Student: What surface does this nanobody cover on its target, a Rieske domain-containing protein from Canalipalpata?

Target sequence: MATEQWQHIGSEETLKTKPCNRLHAEDDKRYDLVLVYVRGQFYAMEAWCSHAGGPLFKGDIEDFNGRPHIQCPWHGYLFDAETGKNQLGIKQEMFPTKVENGQVYVQYRCALCTSPFPKS

Starting binder: EVQLVESGGGLVQAGGSLRLSCVASGITISDDRLAWYRQPPGNERDWVATIEDGRTHYADSVKGRFTVSRDNAKNTLYLQMNSLEPEDTATYYCWDLDYDIWGQGTLVTVSS

Backbone model:
């Protein structure tokens, strides 16, 4: 059985300066993630809104019911930034993150980068 | 060198029509997810329309008036804008969502 590896993203110091960073996926653009920094922690979420595929990394972080949510900029759906859950029952998949020696990692199927991979 | 170049903007009276073009060079965009955005004067960029695998999506404010399409033989994305209103005044940008490439924009001014 293949085990997904920890993918190196970048330095904690740089990545925490923005609430959302797009993580481009090496394999397929549909696998892109958004790296969210809220309440002192990093979270990794599917980048494309489950409703119509809108770019969550271009959304705002809004307070909803005392919890941070990312708002899709196309139709306004709110997803809990820490769990991926939406009030209406749709959900964004979340992926493990860790910080080691000032560097951020995400456990994922393929390499991730804050810059686009070249088109193959 | 990879570029997206928009054209077709200009001054038009309310009720008129324009067709915008976005020509790609250095990259083939036929299979990419592509979008139009616009930036009204003094405001942020707003989503207008997206095309992916023949499926199209539109912002509510333009639905029924604007049509996004592409011509793969010409490596070009189009936006047909009909029944233009003064609130459509903006710089229009094309965006390749998959590779995060933006054009430089084309200005559309709709006068009353």
């Amino acid at each position: 059985m293949a085990t997904e590896q920890w993918q190196h993203i970048g330095s904690e110091e740089t990545l925490k300066t923005k609430p959302c960073n797009r993580l481009h996926a090496e394999d397929d653009k549909r696998y892109d993630l958004v790296l969210v920094y809220v309440r002192g922690q990093f979270y990794a979420m599917e980048a494309w809104c489950s409703h119509a595929g809108g770019p969550l990394f271009k959304g705002d972080i809004e307070d909803f019911n005392g919890r941070p949510h990312i708002q899709c900029p196309w139709h306004g759906y709110l997803f809990d930034a820490e769990t991926g859950k939406n009030q209406l029952g749709i959900k964004q998949e979340m992926f493990p993150t860790k910080v080691e020696n000032g560097q951020v990692y995400v456990q994922y199927r393929c390499a991730l980068c804050t810059s686009p991979f070249p088109k193959s | 060198e990879v570029q997206l170049v928009e054209s077709g903007g200009g001054l038009v009276q309310a009720g008129g029509s324009l067709r915008l073009s976005c020509v790609a060079s250095g990259i083939t965009i036929s299979d990419d997810r592509l979008a139009w955005y616009r930036q009204p004067p003094g405001n942020e960029r707003d989503w207008v329309a997206t095309i992916e695998d023949g499926r199209t999506h539109y912002a509510d404010s333009v639905k029924g008036r604007f049509t996004v399409s592409r011509d793969n033989a010409k490596n070009t994305l189009y936006l047909q804008m009909n029944s233009l209103e003064p609130e459509d005044t903006a710089t229009y940008y094309c965006w390749d969502l998959d590779y995060d490439i933006w054009g430089q924009g084309t200005l559309v001014t709709v006068s009353s």

Tutor: Mostly loops, plus a little helix and strand. The target offers nonpolar side chains, including W48, P55, F57 and W74, alongside basic R22, K29, K58 and K119. Numbering is sequential along each chain, not by an antibody scheme. Every structure here is modelled, and every binding verdict is a prediction, not a measurement.

Student: Does W95R+Y99K leave the binder better or worse than the start?

Tutor: Far worse, by prediction. In the binder's CDR3, W95 lies against target P55, F57 and K58, and Y99 against K119. The variant has no reliable pose. Replacing rings with positive charges beside lysines plausibly costs packing and adds repulsion.

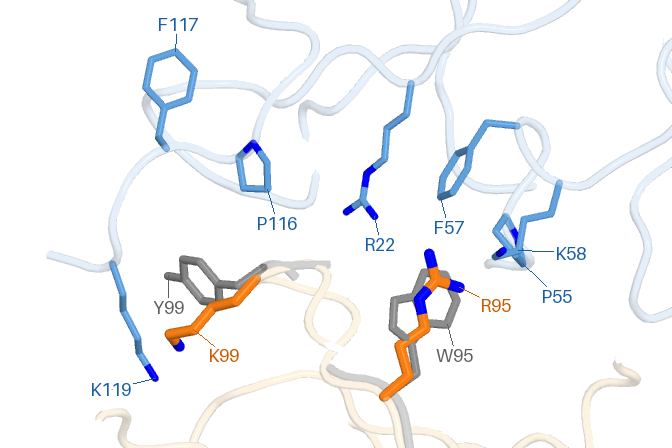
W95R+Y99K overlaid on the earlier pose near target P55, F57, K58 and K119, with old side chains gray, new ones orange and target residues blue. Each close-up shows one of several predicted models, with close polar atoms joined by dashes; a bond that most other predictions lack is treated as absent in the text.

Student: What happens with Y99N alone?

Tutor: Predicted binding gets much weaker, and the binder's placement becomes uncertain. Asparagine is probably too small to replace the ring against target K119.

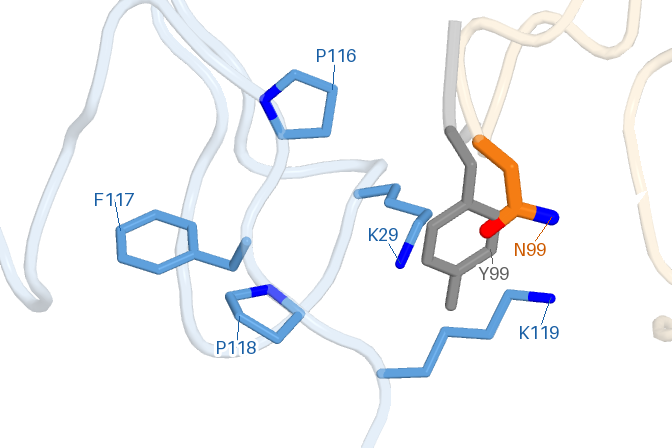
Y99N near target K29, F117 and K119.

Student: Does G54D+D98A compromise binding?

Tutor: Yes, severely, in the model. Binder G54 in CDR2 has no regular partner, while D98 rests against target K29. With two mutations and no dependable pose, the cause stays open.

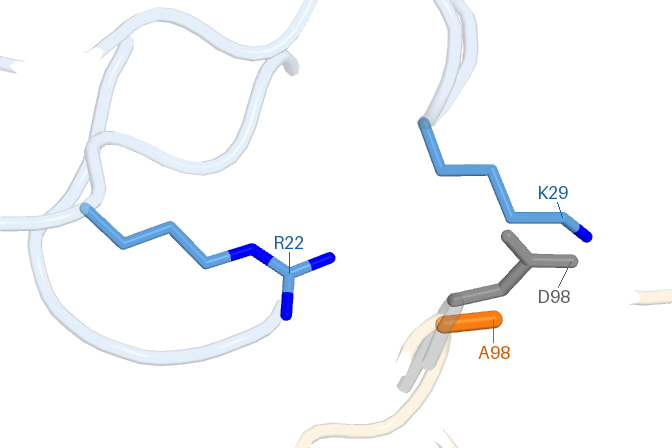
D98A near target R22 and K29.

Student: Does L97M make the association less stable?

Tutor: No, it is predicted to be more stable, and this becomes the current lead. Like leucine, M97 in CDR3 makes a backbone hydrogen bond to target R22 and nestles against W48 and W74. The partners are unchanged, but flexible methionine may fit the tryptophans better.

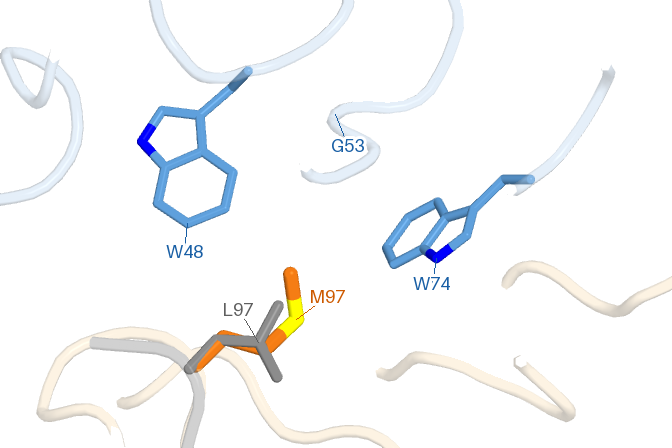
L97M near target W48, G53 and W74.

Student: Is T50M+D98S better or worse than the current lead?

Tutor: Better in the prediction, so both carry forward. Binder position 50 in CDR2 still touches target W74, and position 98 keeps its K29 contact and the backbone hydrogen bond to R22 that it has in the L97M design. Binder R33 gains a hydrogen bond to the target's G53 backbone, and binder M97 reaches target P55. This trial cannot divide the credit.

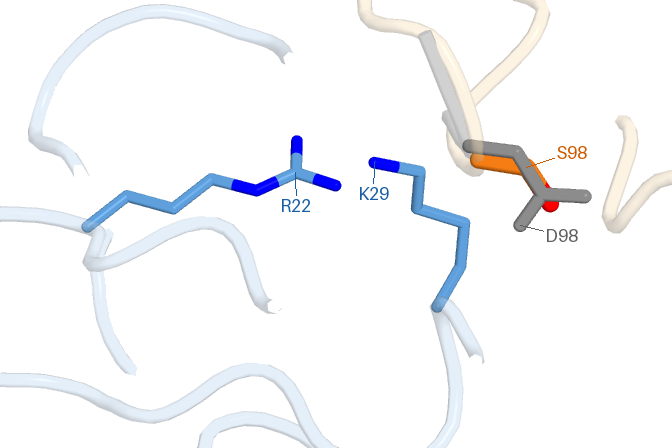
D98S near target R22 and K29.

Student: What if we go with D53E+G54D+Y99Q?

Tutor: Computed binding weakens sharply, leaving no trustworthy pose. Binder D53 and G54 lack consistent contacts, whereas Y99 now lies against both target K29 and K119. That makes the lost ring the likeliest cause.

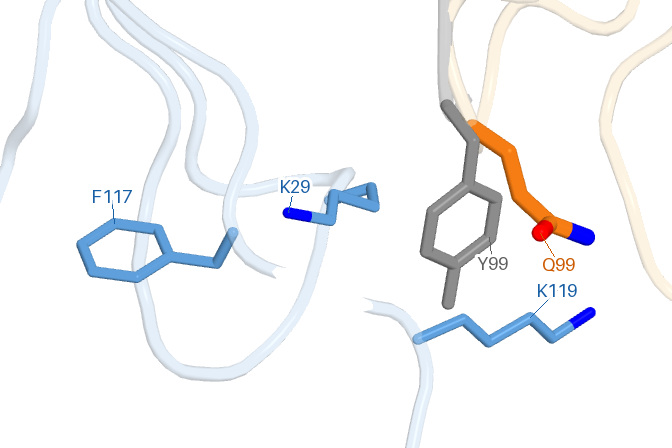
Y99Q overlaid on the earlier pose near target K29, F117 and K119.

Student: Does R55K+Y99Q compromise binding?

Tutor: Yes, a large loss is predicted, and the pose is unresolved. Binder R55 in CDR2 only grazes target H51, and lysine preserves its charge, so suspicion again falls on removing Y99.

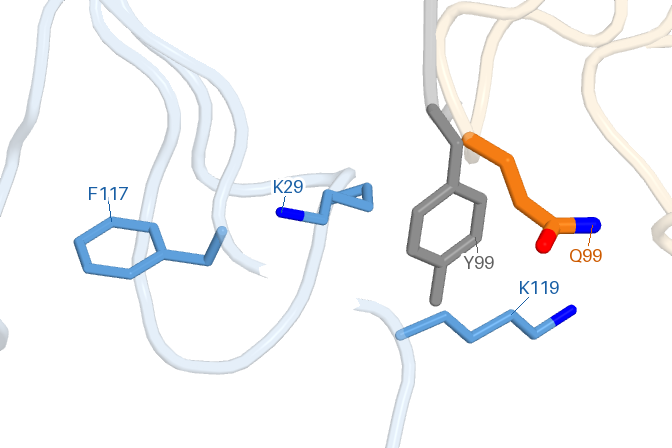
Y99Q superimposed on the earlier pose beside target K29, F117 and K119.

Student: Does M97L+S98D destabilize the complex?

Tutor: Yes, the modelled association is less stable. Binder L97 keeps target R22, W48 and W74 but loses P55. Binder D98 keeps target K29 but loses its backbone hydrogen bond to R22, and binder R33 no longer bonds to target G53. These losses could explain the decline. M97 and S98 stay.

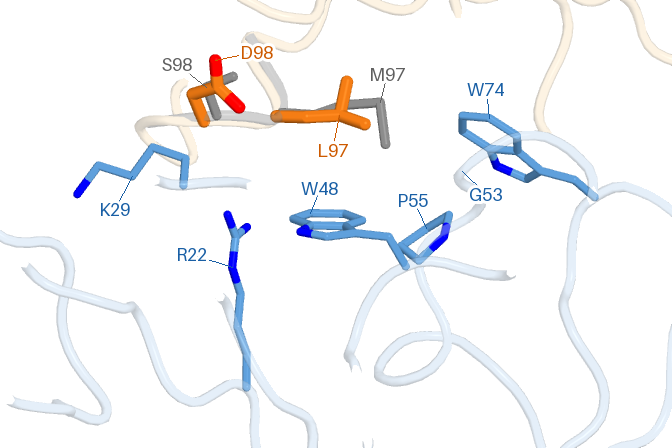
M97L+S98D near target R22, K29, W48, P55 and W74.

Student: Does R33Y+R55Y+Y99Q leave binding better or worse?

Tutor: Far worse, as computed, with no convincing placement. In the current lead, R33 in CDR1 contacts target W48 and G53, bonding to the latter's backbone, while binder R55 is peripheral. Losing R33 may compound the loss of Y99.

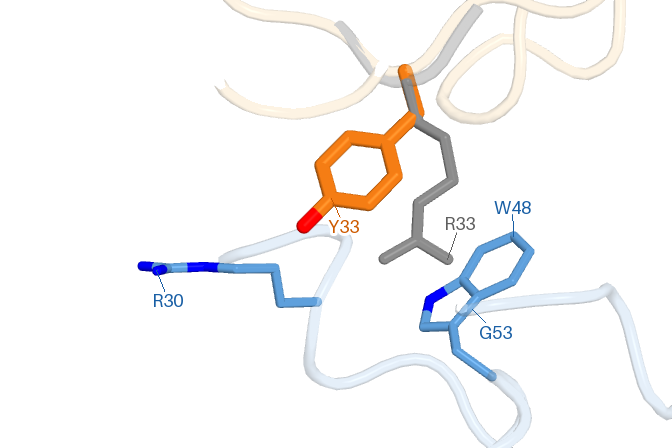
R33Y overlaid on the earlier pose near target R30, W48 and G53.

Student: What happens with I27D+E52W+D53E?

Tutor: Predicted binding improves, and all three join the current lead. Binder D27 in CDR1 touches target K119 as isoleucine does, but with a complementary charge. In CDR2, where E52 and D53 have no lasting contacts, W52 settles against target R30 and E53 brushes it. Binder V2 also gains target K119, although the bond from binder R33 to target G53 and the contact from binder M97 to target P55 disappear. Tryptophan pairs well with arginine, but no mutation here is tested alone.

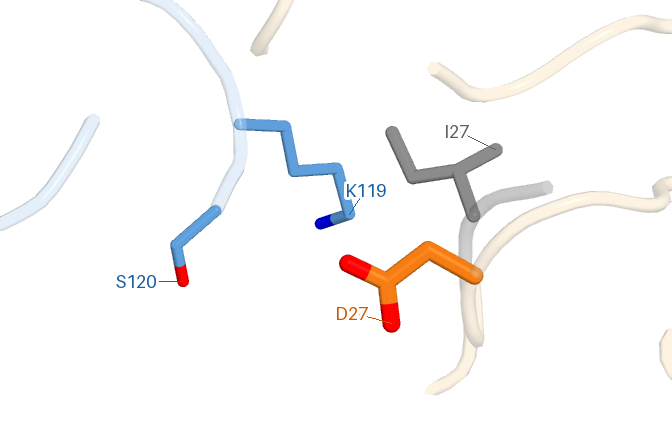
I27D near target K119 and S120, with the old binder overlaid on the new pose.

Student: Does D27W+H57F+Y99Q compromise binding?

Tutor: Yes, heavily, according to the prediction, and no clear pose emerges. Binder H57 in CDR2 normally meets target A52. Binder D27 and Y99 both engage target K119, the tyrosine now through a hydrogen bond too, so changing both may dismantle that cluster.

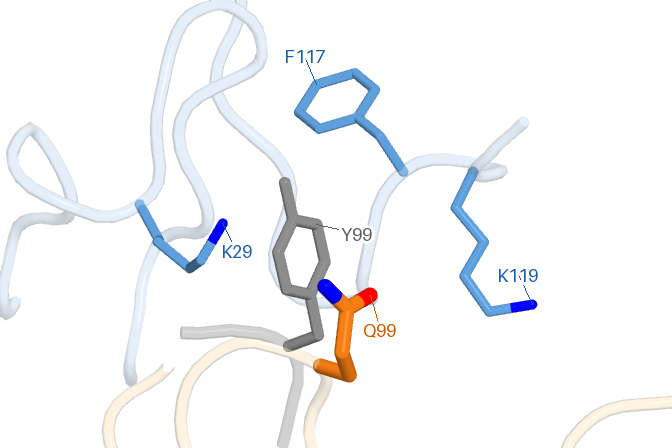
Y99Q near target K29, F117 and K119.

Student: Does W95Y make the association less stable?

Tutor: Yes, much less stable in the model. Binder Y95 touches target K58 and gains a hydrogen bond to it, but lacks tryptophan's contacts with P55 and F57. The broad ring surface apparently matters more than the added bond, even with binder M97 regaining target P55.

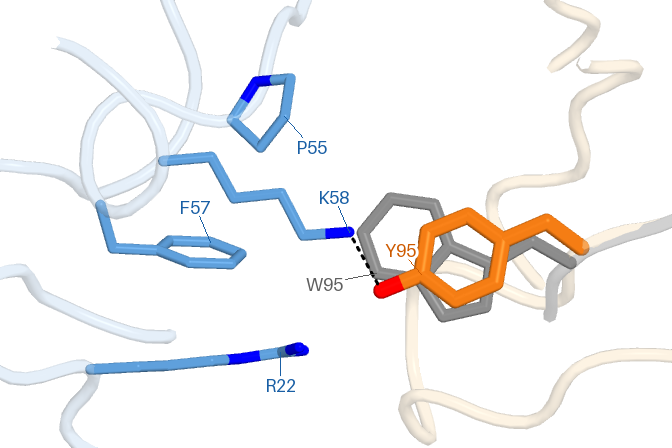
W95Y near target P55, F57 and K58.

Student: Is R33H better or worse than the current lead?

Tutor: Its expected binding is far worse, with no reliable pose. Binder R33 still leans on target W48 in the current lead. Histidine is shorter and mostly neutral, so it may miss a favorable contact between a positive charge and that ring.

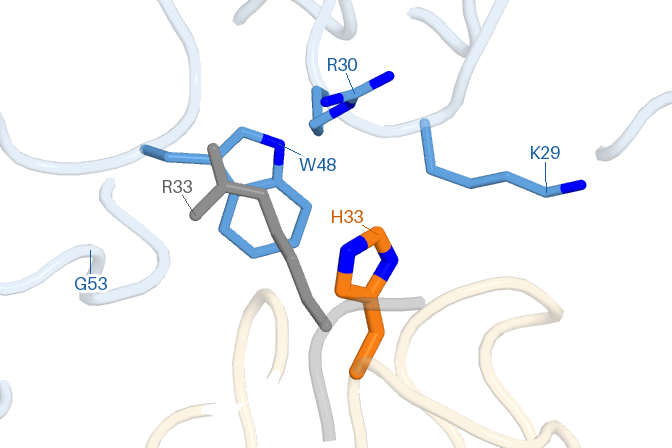
R33H near target R30, W48 and G53.

Student: What does D27F+D100S do to binding?

Tutor: It weakens it greatly in the prediction, leaving the placement uncertain. Binder D27 meets target K119, while D100 in CDR3 only skims target R22, H24 and P116. Removing two negative charges near basic residues may hurt, but either mutation could be responsible.

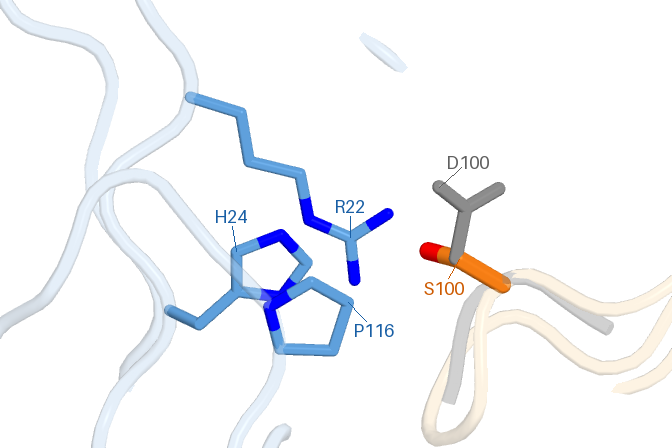
D100S overlaid on the earlier pose near target R22, H24 and P116.

Student: Does S98D alone compromise binding?

Tutor: Yes, the computed loss is large. Yet binder D98 keeps both the backbone hydrogen bond to target R22 and the contact with K29, so the contacts don't explain it. Opposite charges nearby evidently do not guarantee a gain.

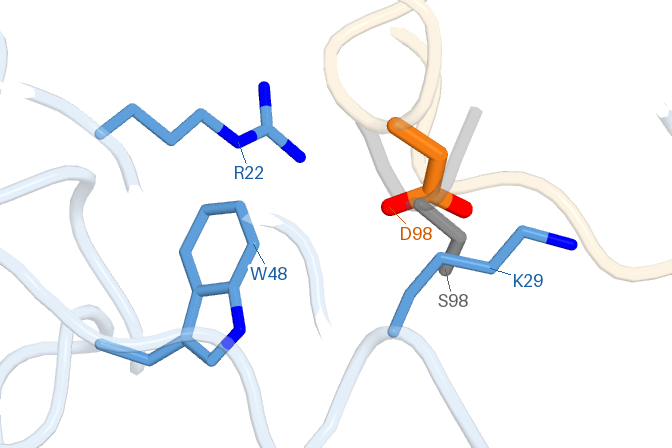
S98D near target R22, K29 and W48.

Student: Does Y99R destabilize the association?

Tutor: Yes, predicted stability falls steeply, and there is no dependable pose. Arginine replaces the binder's ring with a positive charge beside target K29 and K119. Repulsion may contribute, but neutral asparagine also fares badly, pointing to the loss of tyrosine itself.

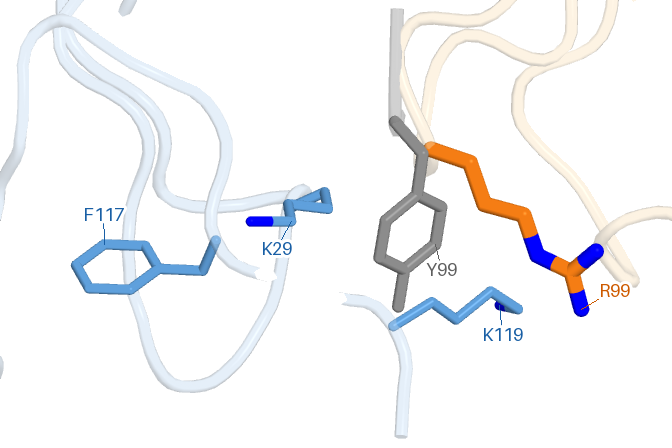
Y99R overlaid on the earlier pose near target K29, F117 and K119.

Student: Which design comes out best overall?

Tutor: The one carrying I27D+T50M+E52W+D53E+L97M+D98S. It is predicted to bind far better than the start, with a confidently modelled interface.

Final binder: EVQLVESGGGLVQAGGSLRLSCVASGDTISDDRLAWYRQPPGNERDWVAMIWEGRTHYADSVKGRFTVSRDNAKNTLYLQMNSLEPEDTATYYCWDMSYDIWGQGTLVTVSS

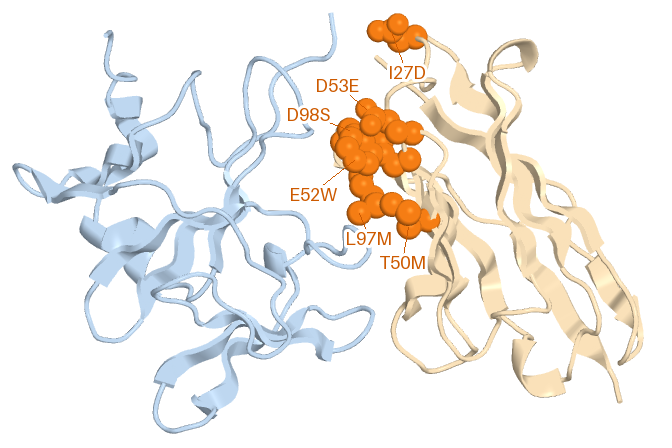
The whole final complex, with the target pale blue, the binder pale orange and side chains that differ from the start as orange spheres.

Student: So what does this target want from a binder?

Tutor: In CDR3, the predictions favor a broad tryptophan at 95 against target P55, F57 and K58, methionine at 97 against W48 and W74, serine at 98 beside R22 and K29, and tyrosine at 99 against K29 and K119. They also favor arginine at binder position 33, against target W48.

Binder D27, M50, W52 and E53 have support only as parts of combinations. Other contacts persist untested: binder T28 forms a backbone hydrogen bond and D32 a salt bridge with target K119, while framework Y37 and W47 engage target W74.

The predictions argue against shrinking binder W95, replacing R33, putting aspartate at 98, or trading Y99 for an amide or positively charged side chain. Overall, they favor aromatic rings against this target's lysines and long, flexible side chains against its tryptophans.